Researcher: The target is a helix-turn-helix domain-containing protein from Oscillospiraceae, possibly just one domain of it: MKFYEINGKRNLCGDRIREARQKRRLSQSDLCKLLQLRGIMVERDVISRMESGSRIVTDFEAVAIAEVLEVPVLWLLGKE

The starting nanobody, numbered sequentially along its chain, is: EVQLVESGGGLVQAGGSLRLSCVASGITVETSMIAWYRQPPGNERDWVATIFKDRSVYADSVKGRFTVSRDNAKNTLYLQMNSLEPEDTATYYCWDFDNKIWGQGTLVTVSS

Predicted structure:
Amino acid sequence: MKFYEINGKRNLCGDRIREARQKRRLSQSDLCKLLQLRGIMVERDVISRMESGSRIVTDFEAVAIAEVLEVPVLWLLGKE
Amino acid sequence: EVQLVESGGGLVQAGGSLRLSCVASGITVETSMIAWYRQPPGNERDWVATIFKDRSVYADSVKGRFTVSRDNAKNTLYLQMNSLEPEDTATYYCWDFDNKIWGQGTLVTVSS
Repeated sequence: MKFYEINGKRNLCGDRIREARQKRRLSQSDLCKLLQLRGIMVERDVISRMESGSRIVTDFEAVAIAEVLEVPVLWLLGKE
Repeated sequence: EVQLVESGGGLVQAGGSLRLSCVASGITVETSMIAWYRQPPGNERDWVATIFKDRSVYADSVKGRFTVSRDNAKNTLYLQMNSLEPEDTATYYCWDFDNKIWGQGTLVTVSS
């Protein structure tokens, strides 16, 4: 199913997820494991698609990602 | 053989502090993704905190009160628990993501 896009992206946070993850020196695999430990059951390829903007990031996922990467949620969403 | 052994549990009054240990063998804690979980009496295991590389993440219910750390020379993880509340009463377990191994658990009881 093709989802609604804004500026060719299906999420607001993909570039910032990648930036924050790389700053922490975490692989996409590391990030998916950290999320799975707390019940967000996503695989590495899903992380890749979130970061490229080709997959929607739910509010539950965005909050968990922000917590794992130790960034403010508003920053992750591009509003800070 | 991979083993995780928790210790340091006990009875403590509300407001008190306790430090739990998780001694690992067969893996190196410095490079492992290991998490603390707890199981309150009659309930399922809940995630508490994860340590990996230079980062630690915490469940909302323990943020600001609990700290994870490790001593690489002793191949040991720690969970420092401050400002304990009766709701923190549980058996505490450590778990290694890659090997899918639980420790035996250590009981923490917080009395008022």

Modeller: All structures and binding effects discussed here are computed, and none has been measured.

Researcher: The first round is F97D, in the binder's CDR3, where Phe97 rests against the target's Lys33, Gln36 and Leu37. What happens?

Modeller: It is expected to reduce affinity sharply. No reliable bound arrangement emerges, so the new contacts are unknown. A short, charged aspartate probably cannot cover the nonpolar surface that the ring does.

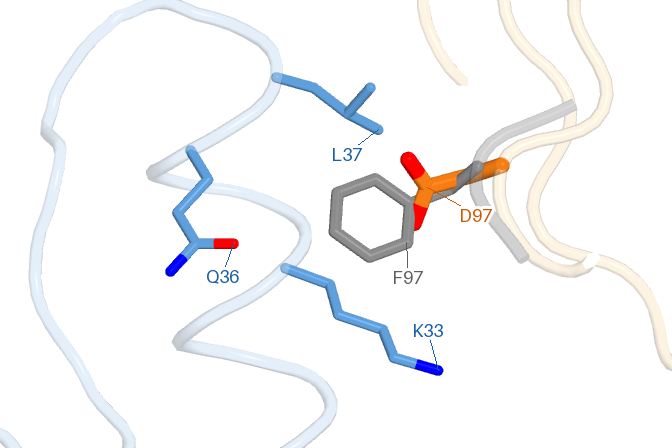
F97D beside target Lys33, Gln36 and Leu37, with the old side chain gray, the new one orange and target residues blue. Dashes in these pictures mark polar contacts in a single prediction; only those that persist from model to model count as bonds in the text.

Researcher: What about R55K in CDR2? Arg55 lies against the target's Arg24, despite their like charges, and Leu26. It also forms a salt bridge with Glu70 and a hydrogen bond to the Val68 backbone.

Modeller: Predicted binding is weaker. The binder shifts, Lys55 meets only target Leu34, and binder Ala35 leaves target Leu37. Lysine keeps the charge but offers fewer hydrogen-bonding groups, which may be why the old contacts disappear.

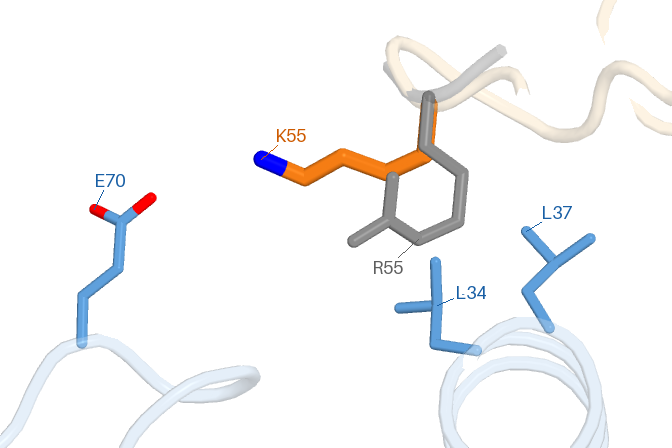
R55K with target Leu34, Leu37 and Glu70, the old binder overlaid on the new pose.

Researcher: And D54T? Asp54, also in CDR2, only grazes target Arg24.

Modeller: Predicted binding is essentially unchanged, so the starting design remains the current lead. Thr54 makes no lasting contact, suggesting this position contributes little.

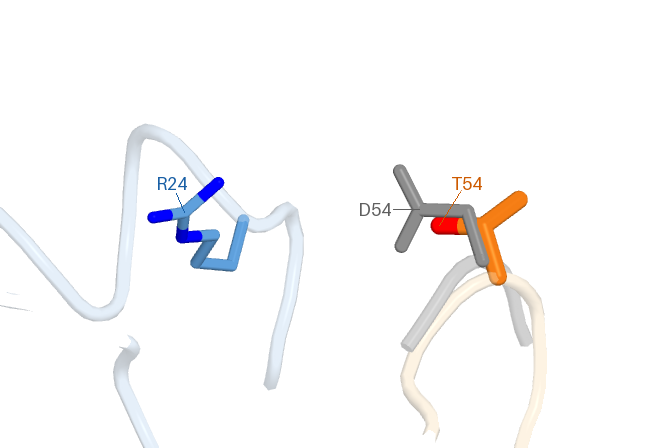
D54T near target Arg24.

Researcher: In CDR3, Asp98 forms a salt bridge with target Lys33. How does D98T fare?

Modeller: The calculation disfavors it. The binder docks differently, with Thr98 just brushing target Glu67. Neutral threonine cannot form the salt bridge, which may help position this version of the binder.

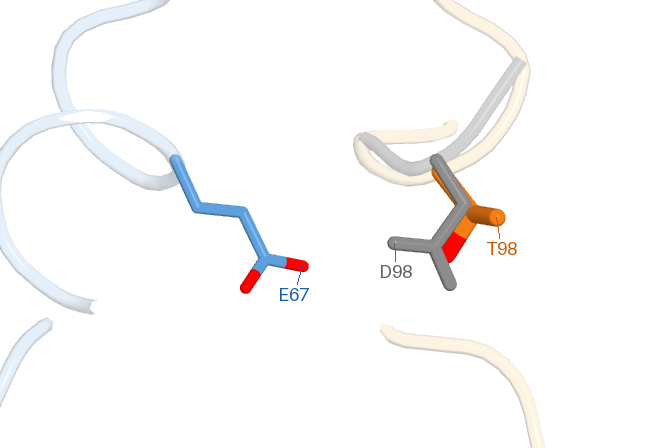
D98T with target Glu67, the old binder overlaid on the new pose.

Researcher: Next is V57F in CDR2, where Val57 sits against target Val68.

Modeller: This is expected to enhance affinity, and it becomes the current lead. Phe57 keeps Val68 and also reaches target Leu34. Binder Lys53 and Arg55 each lose a hydrogen bond to the target backbone, but covering more hydrophobic surface seems to outweigh that.

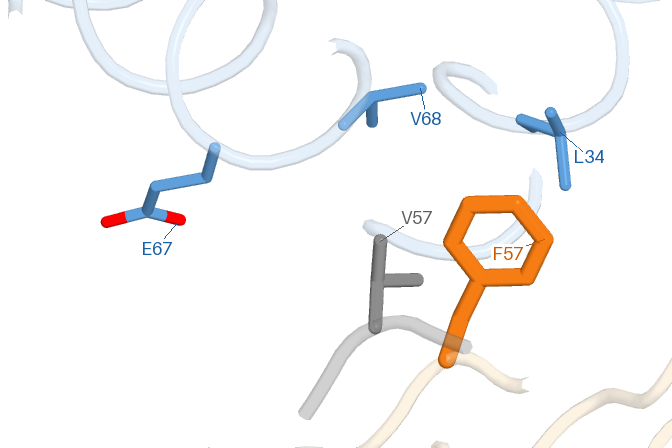
V57F with target Leu34, Glu67 and Val68.

Researcher: What does D54G+S56Y+F97R do on top of that? Asp54 has no steady contact, its CDR2 neighbor Ser56 skims target Glu70, and Phe97 still covers target Lys33, Gln36 and Leu37.

Modeller: Predicted binding is stronger, and all three replacements join the current lead. Gly54 and Tyr56 make no steady contact. Arg97 lies along Lys33 and Leu37 and hydrogen-bonds to Gln36. Unlike aspartate, arginine has a long nonpolar stem that could stand in for the ring, but no single replacement can be credited here.

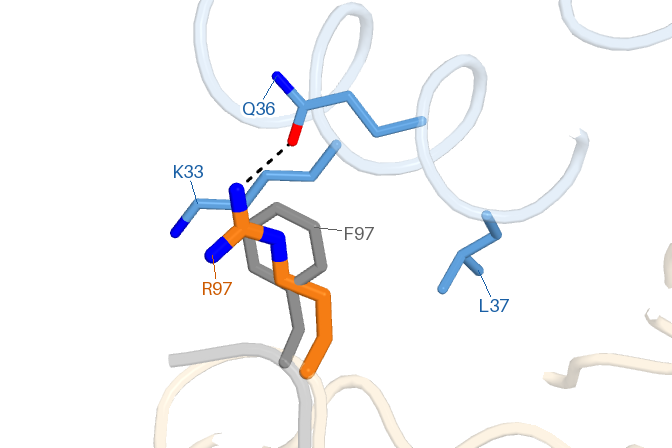
F97R with target Lys33, Gln36 and Leu37.

Researcher: Phe52 in CDR2 now contacts the target's Leu26, Asp30 and Leu34. What is the effect of F52Y?

Modeller: It is expected to reduce affinity. Tyr52 gains a hydrogen bond to Asp30 but loses both leucines. The hydroxyl may draw the ring toward the acid at the expense of hydrophobic packing.

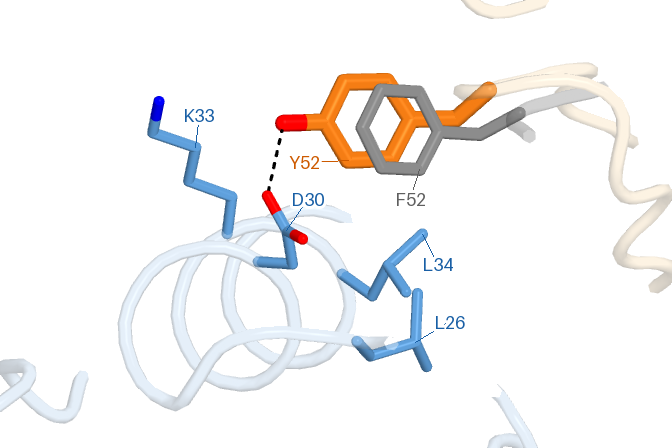
F52Y with target Leu26, Asp30, Lys33 and Leu34.

Researcher: How about T50W? Thr50, in CDR2, touches target Leu37.

Modeller: The calculation strongly disfavors it and finds no dependable way for the proteins to meet. Tryptophan is probably too bulky for the space beside that helix.

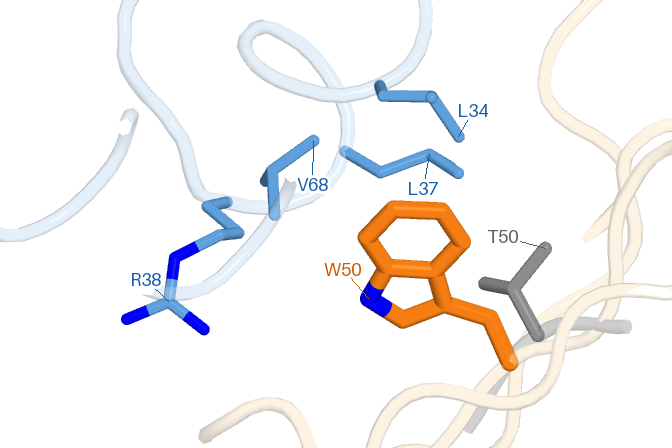
T50W with target Leu34, Leu37, Arg38 and Val68.

Researcher: Consider F57Y+W95K+D98E. Phe57 covers target Leu34 and Val68, Trp95 in CDR3 rests on target Leu37, and Asp98 pairs with target Lys33.

Modeller: Together they give weaker predicted binding. Tyr57 keeps both contacts, and Glu98 keeps the salt bridge but approaches the like-charged target Asp30. Lys95 has no stable contact, and binder Met33, Ala35 and Tyr37 all let go of target Leu37. Uncovering that leucine is a plausible cause, though the three effects cannot be separated.

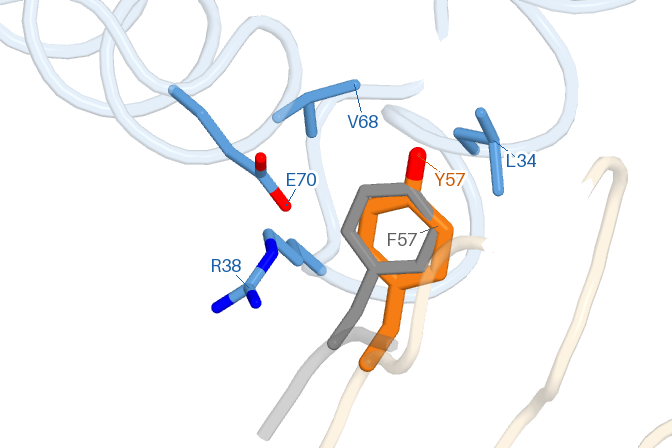
F57Y with target Leu34, Arg38, Val68 and Glu70.

Researcher: Back at Thr50, which touches target Leu37, what does T50M do?

Modeller: Predicted binding is much weaker. Met50 reaches both Leu34 and Leu37 on the target, yet binder Ala35 loses Leu37. As with tryptophan, a larger side chain may prevent its neighbors from settling against the helix.

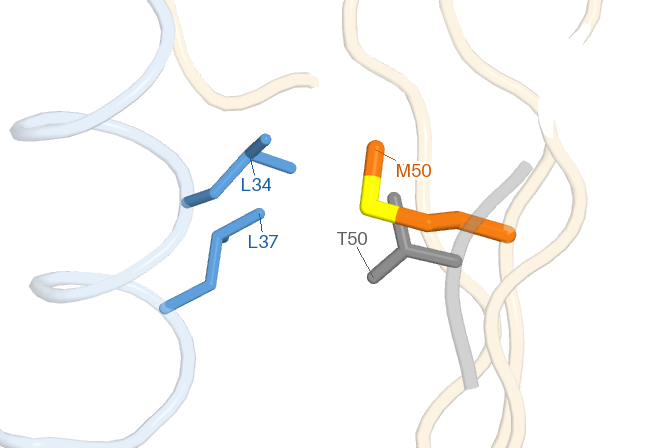
T50M with target Leu34 and Leu37.

Researcher: And F52V, replacing the ring that meets target Leu26, Asp30 and Leu34?

Modeller: That is expected to reduce affinity greatly. Val52 retains Asp30 and Leu34 but misses Leu26. Hydrophobic character alone seems insufficient here, and the ring's size and flat shape probably matter too.

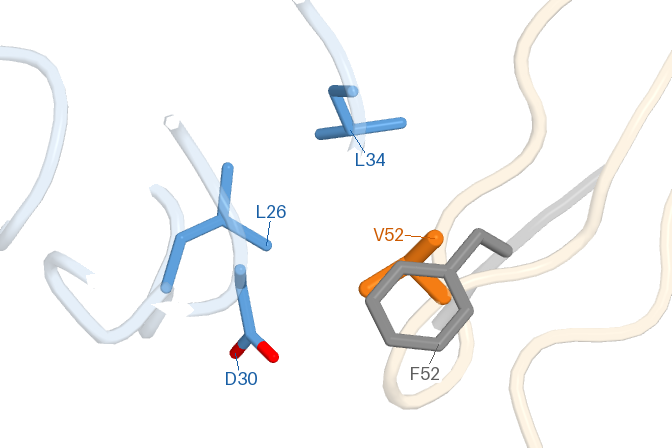
F52V with target Leu26, Asp30 and Leu34.

Researcher: In the current lead, Arg55 lies against target Arg24, close to its positive charge, and hydrogen-bonds to its backbone. What happens with R55Q?

Modeller: The calculation favors it, and it is carried forward. Gln55 keeps the backbone bond and adds one to the Arg24 side chain. The binder's Tyr56 backbone and Phe57 ring also engage Arg24, although Phe57 leaves target Val68 and Asp98 loses its salt bridge. Glutamine probably relieves a repulsion that lysine would preserve, and its amide can accept a hydrogen bond from arginine.

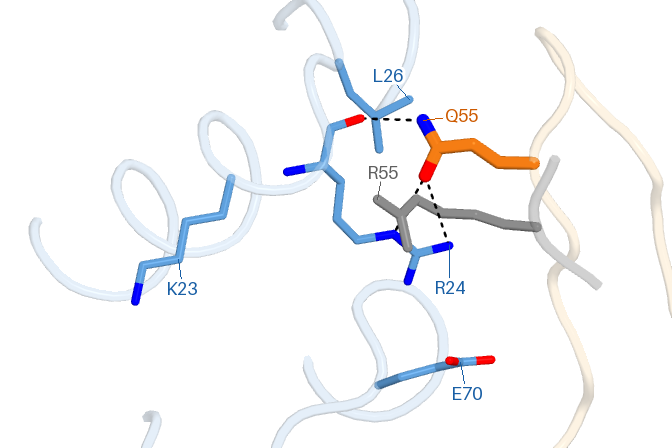
R55Q with target Lys23, Arg24, Leu26 and Glu70.

Researcher: With that change, Phe52 rests on target Asp30 and Leu34. How does F52Q compare?

Modeller: Predicted binding is far weaker. Gln52 keeps both contacts and adds a hydrogen bond to Asp30, so the contacts alone don't explain the drop. Taken with tyrosine and valine, it suggests a need for a broad, wholly nonpolar side chain.

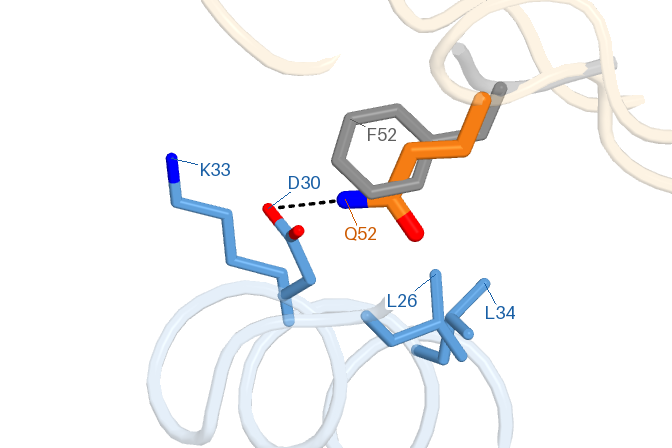
F52Q with target Leu26, Asp30, Lys33 and Leu34.

Researcher: What about Y58N? Tyr58, in CDR2, makes only glancing contact with target Glu67 and Glu70.

Modeller: The calculation shows no real preference, and the current lead keeps Tyr58. Asn58 brushes the same glutamates just as lightly, which suggests a peripheral position.

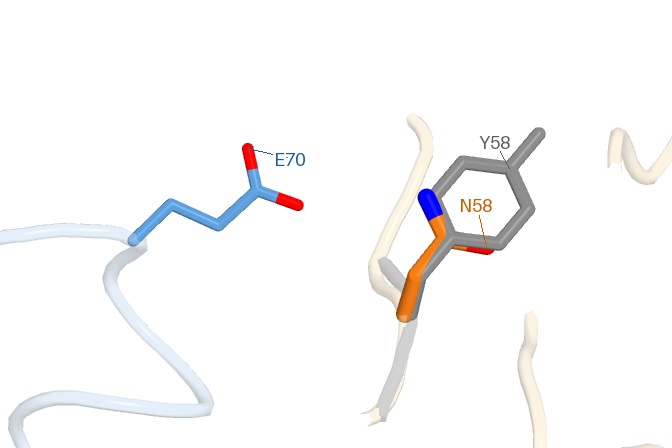
Y58N near target Glu70.

Researcher: In CDR1, binder Met33 lies across the target's Lys33, Leu34 and Leu37. What does M33W do?

Modeller: It is heavily disfavored by the calculation. The binder shifts, Trp33 misses target Leu34, and binder Ala35 comes off target Leu37. Flexible methionine can presumably follow the helix surface where a rigid double ring cannot.

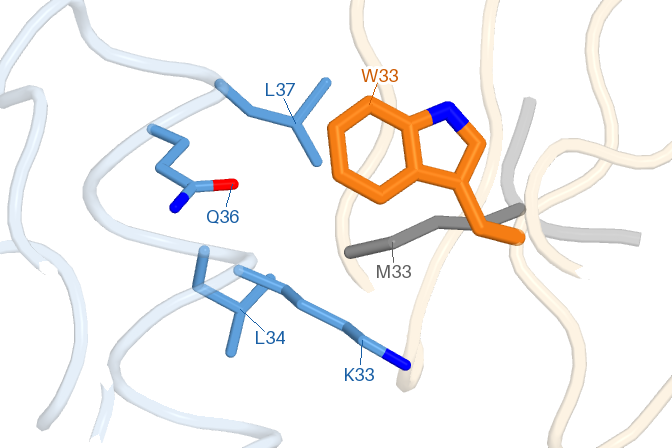
M33W with target Lys33, Leu34, Gln36 and Leu37.

Researcher: How does T50S+F57Y+A59L fare, all in CDR2? On the target, Thr50 touches Leu37, Phe57 covers Arg24, Leu26 and Leu34, and Ala59 grazes Glu67.

Modeller: The combination is expected to reduce affinity substantially. Ser50 hardly reaches Leu37, Tyr57 trades Arg24 and Leu26 for Val68, and Leu59 finds no steady partner. Binder Tyr56 also loses its bond to Arg24, and binder Asp60 leaves Glu67. Looser packing around Leu37 and Arg24 may both contribute, but no one replacement can be blamed.

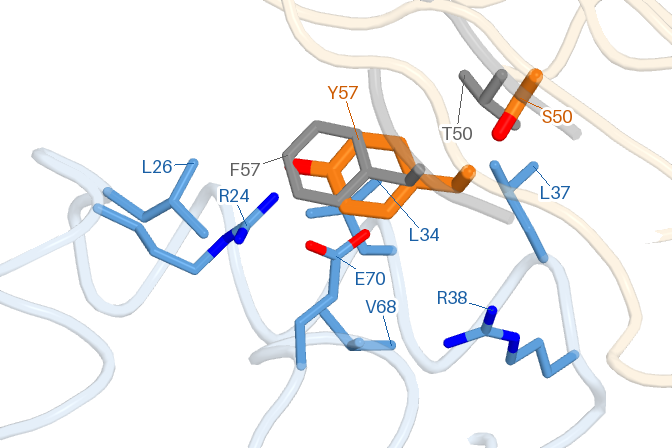
F57Y and T50S with target Arg24, Leu26, Leu34, Leu37, Arg38, Val68 and Glu70.

Researcher: Which design comes out best overall?

Modeller: The one carrying D54G+R55Q+S56Y+V57F+F97R. Its predicted binding is far stronger than that of the starting design, and its interface is modelled with confidence. Its sequence is: EVQLVESGGGLVQAGGSLRLSCVASGITVETSMIAWYRQPPGNERDWVATIFKGQYFYADSVKGRFTVSRDNAKNTLYLQMNSLEPEDTATYYCWDRDNKIWGQGTLVTVSS

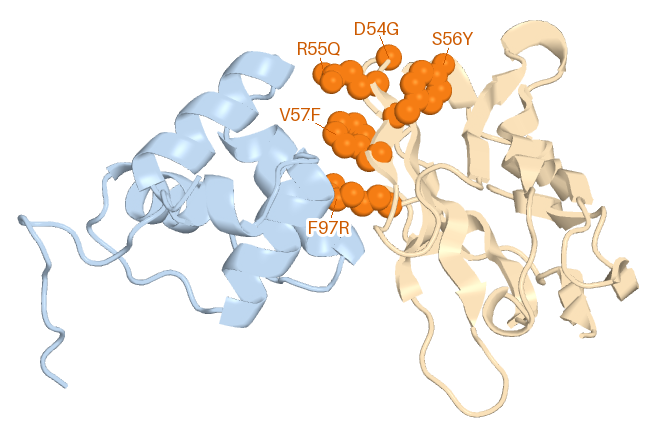
The whole final complex, with the target pale blue, the binder pale orange and side chains that differ from the start as orange spheres.

Researcher: So what does this target want from a binder?

Modeller: The predictions favor close nonpolar packing around the target's helical Leu34 and Leu37. Binder Met33, Ala35, Tyr37, Trp47, Thr50 and Trp95 surround Leu37, with Tyr37 also hydrogen-bonding to its backbone, while Met33, Phe52 and Phe57 cover Leu34. The preferred side chains are flexible methionine at 33, compact threonine at 50, and phenylalanine at 52 and 57.

Around that core, the calculation favors neutral glutamine at 55, bonding to target Arg24. The best design also pairs binder Lys53 with target Asp30, and lays Arg97 along target Lys33 to bond with Gln36, though neither residue's contribution is isolated. Binder positions 54 and 58 appear tolerant.

The predictions argue against extra bulk at binder positions 33 and 50, smaller or more polar side chains at 52, a positive charge at 55, and aspartate at 97. They also caution against gaining a hydrogen bond at the cost of covering the target's leucines.